Designing a nanobody against an FAD-binding FR-type domain

How does a binder grip a surface that mixes oily and charged groups? This site, on an FAD-binding FR-type domain-containing protein from Myxococcia, sets phenylalanine rings beside arginines, lysines and a strand with accessible backbone. A partner has to cover nonpolar surface while satisfying the polar groups it buries. All structures and binding effects described here are computed, and none is measured.

Target sequence: MSSGPLNAQLTSVSPVSGDVSDLRFAMVSPPRLAFEPGQFVTLAVGTDAAGQPIRRSYSLANLTRRGDELRLLIKLLPDGAASDFFGHLAPGAEVYLTGPHGFFTLDAAHAGDVVFAVTGTGLAPVLPMLDELADRPRTGRRLLFWGLRSEADIFIREELEALCARAGAELRLHLSQPGPAWPGGGGRIVQPVLQALPTLEAPTFYMVGNGAMIRELKQSLIDLGVNRKKQIRTEAFFD

Starting nanobody: QVQLQESGGGLVQPGGSLRLSCAASGTIVGGLYMGWYRQAPGKERELVASINLLGDDRYAESVEGRFTISRDNVKNTLYLQMNSLKPEDTAMYYCRDEVTQSWGQGTQVTVSS

Predicted structure:
Amino acid sequence: MSSGPLNAQLTSVSPVSGDVSDLRFAMVSPPRLAFEPGQFVTLAVGTDAAGQPIRRSYSLANLTRRGDELRLLIKLLPDGAASDFFGHLAPGAEVYLTGPHGFFTLDAAHAGDVVFAVTGTGLAPVLPMLDELADRPRTGRRLLFWGLRSEADIFIREELEALCARAGAELRLHLSQPGPAWPGGGGRIVQPVLQALPTLEAPTFYMVGNGAMIRELKQSLIDLGVNRKKQIRTEAFFD
Amino acid sequence: QVQLQESGGGLVQPGGSLRLSCAASGTIVGGLYMGWYRQAPGKERELVASINLLGDDRYAESVEGRFTISRDNVKNTLYLQMNSLKPEDTAMYYCRDEVTQSWGQGTQVTVSS
Repeated sequence: MSSGPLNAQLTSVSPVSGDVSDLRFAMVSPPRLAFEPGQFVTLAVGTDAAGQPIRRSYSLANLTRRGDELRLLIKLLPDGAASDFFGHLAPGAEVYLTGPHGFFTLDAAHAGDVVFAVTGTGLAPVLPMLDELADRPRTGRRLLFWGLRSEADIFIREELEALCARAGAELRLHLSQPGPAWPGGGGRIVQPVLQALPTLEAPTFYMVGNGAMIRELKQSLIDLGVNRKKQIRTEAFFD
Repeated sequence: QVQLQESGGGLVQPGGSLRLSCAASGTIVGGLYMGWYRQAPGKERELVASINLLGDDRYAESVEGRFTISRDNVKNTLYLQMNSLKPEDTAMYYCRDEVTQSWGQGTQVTVSS
């Protein structure tokens, strides 16, 4: 595993919602980063009161075949170290990071259905996973449940719909506080996933995002007979 | 930051068992994303097992079914239970905090006939 220091140069920052930005970096050293879908990188984004680095980890949202570019989908909260760090970066700036890290990766093969259950920027690691699945033989259904608060929080929808189409994945977007004209699903994604379970064949679940959602869904699936070790993969973000 | 100290290594016969410990001090360990790595002579350090913030454990294919990672939040200690050891498992074993990227000093495991 190659996890030494990496050098990359910011090439663009694009706001994609009120609090999420799409950051692109060109790899400098090494010129390409080899990673598996689902892995993350870690940046020093500041220094705490004791003089120690404040580090944040972000899932790679770029395609694995495009290792010369890194893509991060970052939720920037007011008054945070990450907001200060990224708010002072301009295109052309170099950053140092480490990675790739993590074991939340797409299984080499699936016997049956694949279910992604994500909230917010938990979508990020799923993008390279869907791209990889697009090149694999279909072994079953592929479902993506994406939970957000409201319509204003939706980002990269057109890109995601195109990627899902290439991967043969069904996108199910759920808003917990939708406006009255919203034609999609309401509420949180836990119940929709549980309602789908009886129709699934040997499913593997990939869950990313809000820790409370993951804990609730994981326990509910286990209570309904899903095997934790064989069928459930989880990742929580550190921010 | 986190200070890590591995222990529990030693000499063991093929088929034997060892339990490695990684004592953590400084930052509270219970919510940490932790891993066990190993490095055989002349080889790169490789990830063997990990446990995420939610307690989800994952393993390299070469040790699946034989090794178990676990955490004791009362003792602030990470464990690696290694069963059915093979000569190929001979290596220096390190624990790591994936968030701070802190390493321990390592503990040697030698599996010899």

Positions count sequentially along each chain, without an antibody numbering scheme. Every substitution is in the binder, and each trial is compared with the baseline, the best design so far.

What does S to P at position 50, in CDR2, do? It is predicted to stabilize the complex and enters the baseline. Both side chains rest against target F103, and binder N52 now joins them as L47 withdraws. Binder D56 also gains a salt bridge to target K218. Proline may help by offering the ring a less polar surface or by stiffening the loop.

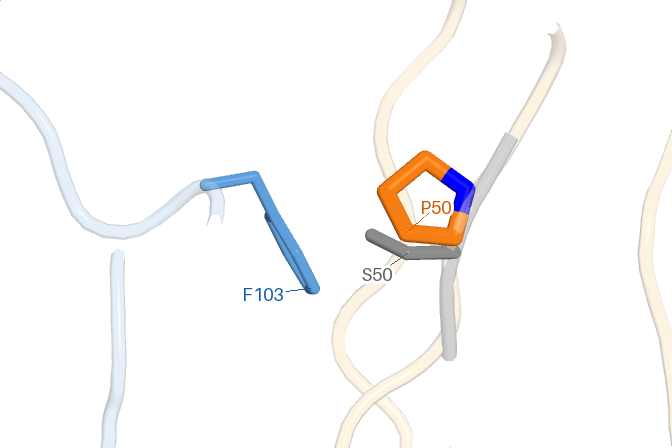
S to P at position 50 beside target F103, with the old side chain gray, the new one orange and target residues blue. Only one of the repeated predictions is pictured each time, with dashes for its possible hydrogen bonds; the text follows the consensus of the predictions, so the two can differ.

How do P to I at position 50 and D to Q at position 56 fare together? They rank far worse, with no dependable bound structure. Baseline D56, in CDR2, hydrogen-bonds to the side chain and backbone of target T234 and pairs with target K218 and R228. Longer, neutral glutamine may upset that network, but branched isoleucine could also fit poorly against target F103.

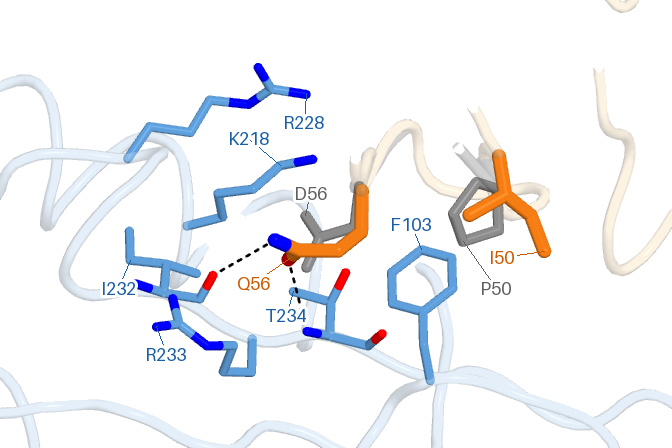
P to I at position 50 and D to Q at position 56, with target F103, K218, R228 and T234.

What about Y to R at position 33, in CDR1, with N to M at position 52, in CDR2? The calculation strongly disfavors the pair and cannot place the binder reliably. Binder Y33 lies against target F40 and F238 and hydrogen-bonds to E235, while binder N52 bonds to the backbone of target T234. Arginine gives up the aromatic ring and methionine the amide, so either could be responsible.

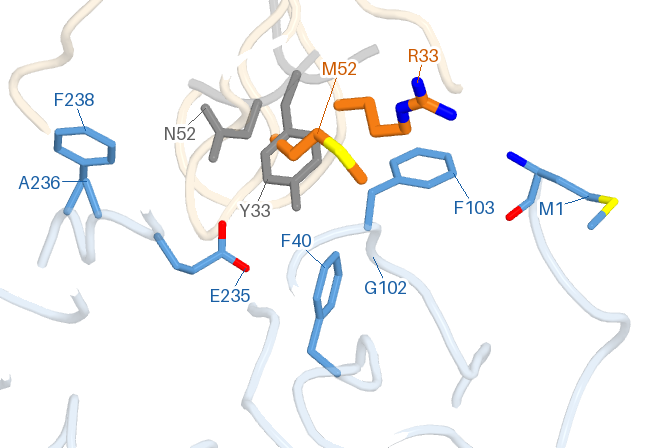
Y to R at position 33 and N to M at position 52, with target F40, F103, E235 and F238.

Does Q to E at position 101, in CDR3, matter? It is expected to enhance affinity and is carried forward. Glutamate touches target T98 and H101 just as glutamine does, while binder V99 newly meets target F40 and T42. No new salt bridge appears, so the gain may come from CDR3 settling differently.

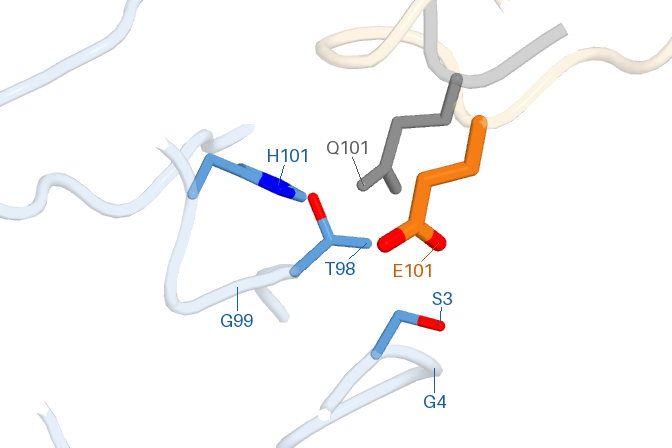
Q to E at position 101, with target S3, T98 and H101.

What follows from P to S at position 50 with L to M at position 54, in CDR2? The pair is predicted to destabilize the complex. Serine still touches target F103, but binder N52 and R58 no longer lean on it, and binder D56 loses its salt bridge to target R228. Methionine keeps leucine's contacts with target I214, T234 and A236 but drops E235. Reversing the earlier proline gain is a plausible cause.

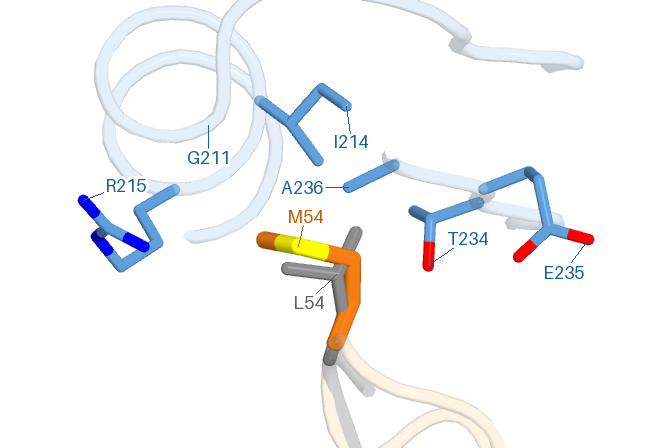
L to M at position 54, with target I214, T234, E235 and A236.

How do D to Y at position 57 and R to M at position 58, both in CDR2, compare? They rank worse. Tyrosine trades a salt bridge with target R228 for glancing contact. Methionine stays on target F103 and removes a positive charge near target R233, but forfeits arginine's hydrogen bond to the F103 backbone. Binder V99 also leaves target F40 and T42. These losses apparently outweigh the relieved repulsion and a new bridge from binder E64 to target K229.

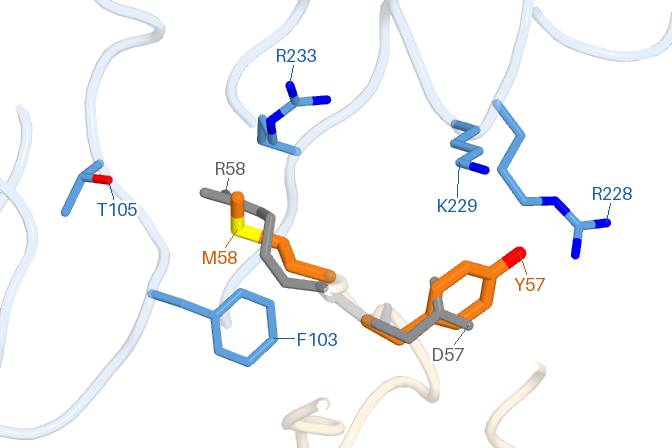
D to Y at position 57 and R to M at position 58, with target F103, R228 and R233.

What happens with T to S at position 27, in CDR1, N to D at position 52 and L to I at position 54? The combination is expected to reduce affinity sharply. Serine picks up target Q52, while isoleucine keeps target A236 and reaches R215 but leaves I214, T234 and E235. Aspartate bonds to the side chain of target T234, but both it and binder D56 lose their bonds to that residue's backbone. CDR2 seems to loosen on the strand, though no substitution is isolated.

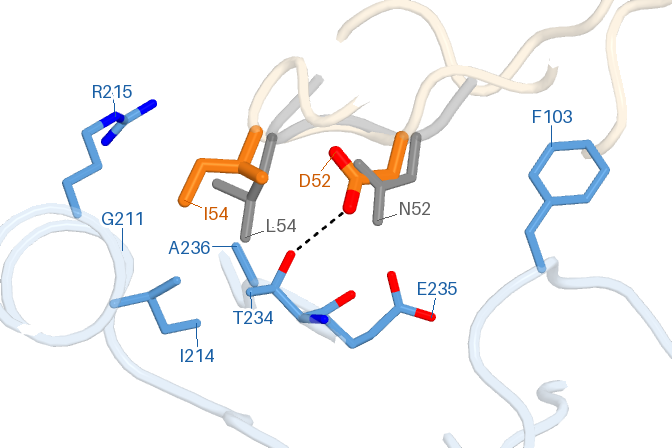
N to D at position 52 and L to I at position 54, with target I214, R215, T234 and A236.

What does L to M at position 54 do alone? It ranks about the same, so the baseline stays. Methionine covers target I214, T234 and A236 much as leucine does, although binder D56 loses its bridge to target R228. This points to serine at position 50 as the likelier cost in the earlier pairing.

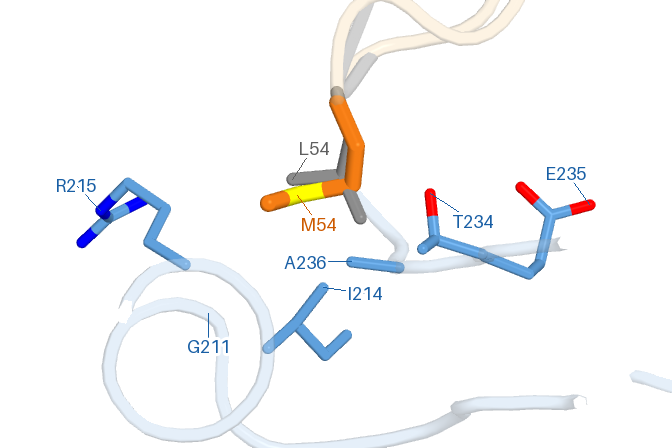
L to M at position 54, with target I214, R215, T234 and A236.

And T to L at position 100, in CDR3? Predicted affinity is essentially unchanged, and the substitution is not kept. Leucine lies against target R55, which threonine only grazes, but binder E101 loses contact with target T98. The two effects may cancel.

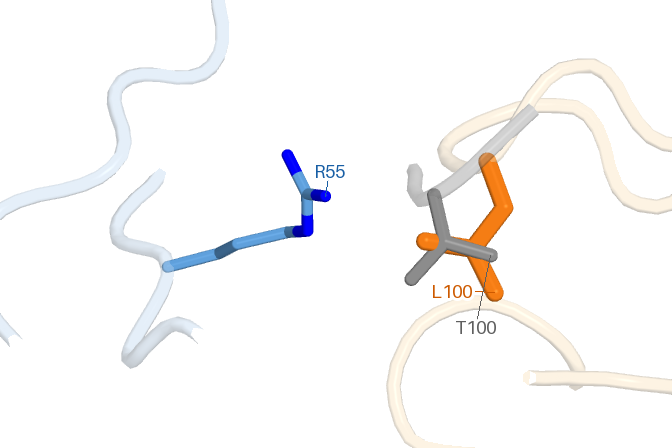
T to L at position 100, with target R55.

What if P to L at position 50 accompanies L to M at position 54 and T to L at position 100? The calculation favors the combination, and all three enter the baseline. Binder L50 rests on target F103, now also touched by binder D56. Binder M54 reaches target R215 and bonds through its backbone to K218, while binder L100 only brushes target R55. The salt bridges from binder D56 to target K218 and binder D57 to target R228 disappear. Since the other substitutions are neutral alone, L50 may drive the gain, but they could act together.

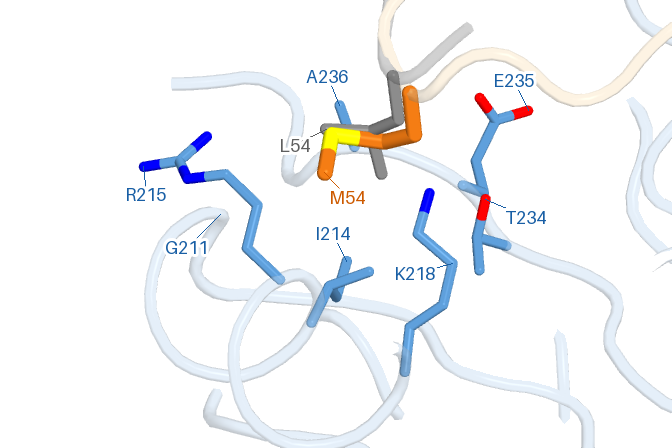
L to M at position 54, with target I214, R215, K218 and A236.

How does the design respond to D to Y at position 56 with D to W at position 57? It ranks far worse, and no credible complex emerges. Baseline D56 fits against target F103 and R233 while bonding to T234, and baseline D57 pairs with target K229. Large rings probably crowd this spot, and they remove negative charge from a basic patch.

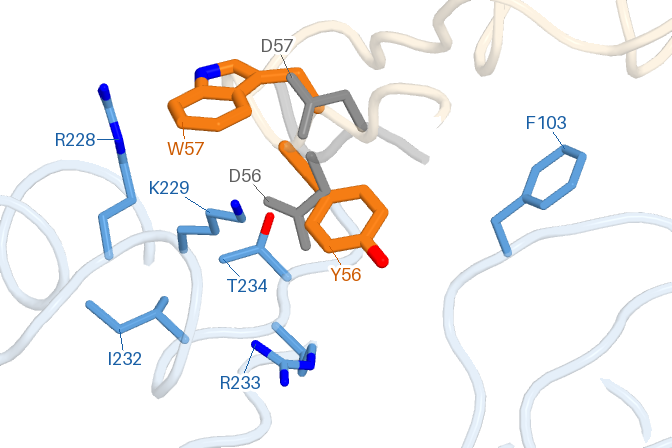
D to Y at position 56 and D to W at position 57, with target F103, K229, R233 and T234.

What is the effect of N to D at position 52 alone? It is predicted to destabilize the complex severely, leaving its geometry uncertain. Asparagine touches target F103 and bonds to the backbone of target T234. Aspartate has nearly the same shape, but cannot donate a hydrogen bond and brings negative charge near target E235. A need for the neutral amide would fit all the trials at this position.

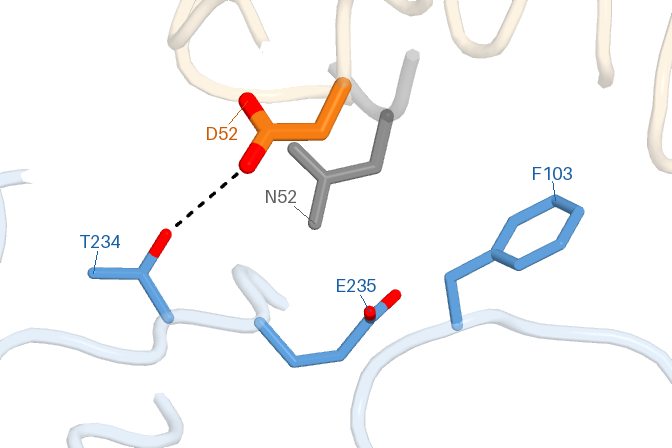
N to D at position 52, with target F103, T234 and E235.

Does E to Q at position 101 make a difference now? The calculation is indifferent, and glutamate stays. Glutamine keeps contact with target S3 and loses T98. Glutamate's earlier advantage therefore seems to depend on the rest of the binder.

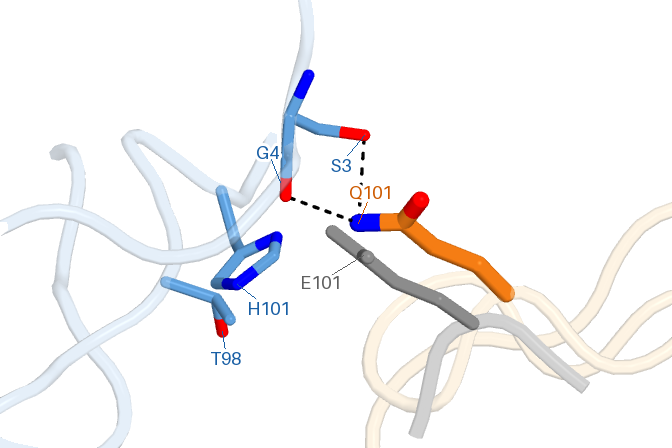
E to Q at position 101, with target S3, T98 and H101.

What comes of L to Y at position 53, in CDR2, with M to L at position 54? The pair ranks level with the baseline and is not kept. Binder L53 only skims target A236, and tyrosine finds no lasting partner. Leucine at position 54 exchanges target R215 for E235 and keeps the backbone bond to K218, again suggesting that leucine and methionine serve similarly.

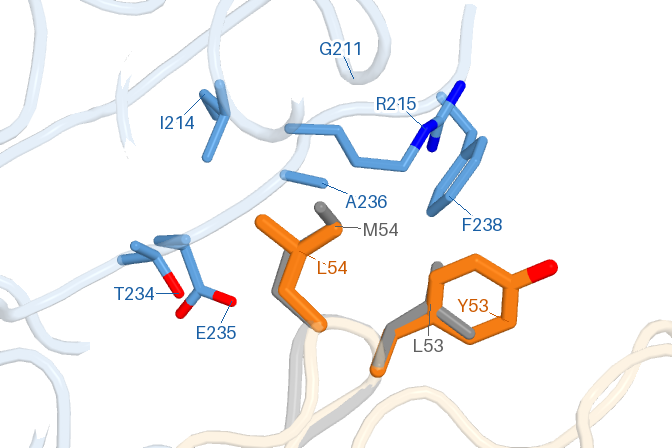
L to Y at position 53 and M to L at position 54, with target I214, R215, E235 and A236.

How does G to L at position 30, in CDR1, fare with E to Q at position 101? The pair is expected to enhance affinity and becomes the baseline. Glutamine hydrogen-bonds to the side chain and backbone of target S3. Leucine only grazes target F238, but binder L32 gains target F40 and binder L53 gains target F237. Because glutamine alone is neutral, replacing flexible glycine may help by positioning these nearby leucines.

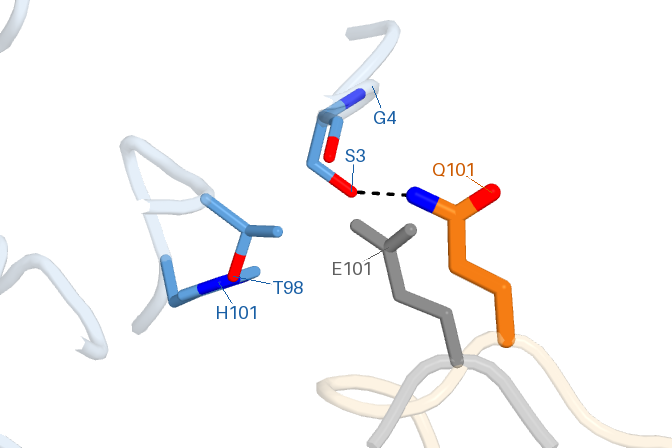
E to Q at position 101, with target S3, G4, T98 and H101.

What about L to N at position 32, in CDR1, with I to F at position 51 and D to F at position 56, in CDR2? The set is strongly disfavored by the calculation, with no trustworthy binding arrangement. Polar asparagine replaces a leucine nestled among target F40, F237 and F238. Phenylalanine adds bulk at position 51, which scarcely reaches target F103, and at position 56 cannot form aspartate's bonds to target T234. Any of these could contribute.

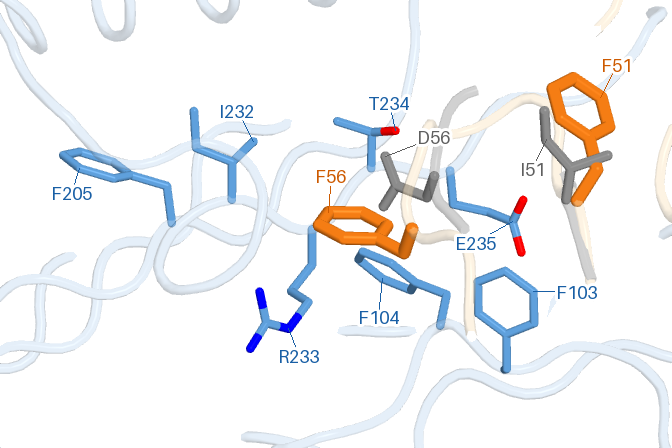
I to F at position 51 and D to F at position 56, laid onto the earlier design's pose, with target F103, R233 and T234.

The best design overall carries G to L at position 30, S to L at position 50, L to M at position 54 and T to L at position 100. It ranks far better than the start, and its interface is predicted with confidence.

Final nanobody: QVQLQESGGGLVQPGGSLRLSCAASGTIVLGLYMGWYRQAPGKERELVALINLMGDDRYAESVEGRFTISRDNVKNTLYLQMNSLKPEDTAMYYCRDEVLQSWGQGTQVTVSS

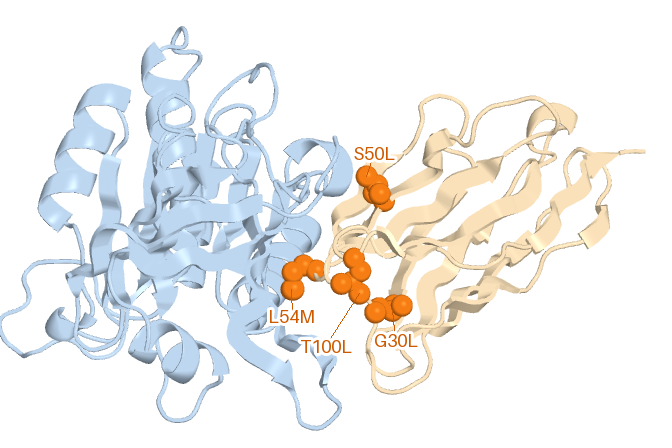
The whole final complex, with the target pale blue, the binder pale orange and side chains that differ from the start as orange spheres.

The predictions favor nonpolar cover for the target's rings: proline or leucine at binder position 50 against F103, and binder L32, Y33 and L53 across F40, F237 and F238, perhaps helped by leucine at position 30. Leucine or methionine at position 54 suits target I214 and A236. In CDR3, binder V99 covers target F40 and T42, while positions 100 and 101 tolerate some variation.

They also favor precise polar partners: binder N52 and D56 at target T234, binder Y33 at target E235, and acidic binder D57 beside target R228 and K229. The clearest thing to avoid is aspartate at position 52. Replacing Y33, D56, D57 or R58 also looks risky, especially with large rings at 56 and 57, although that evidence comes only from combined substitutions.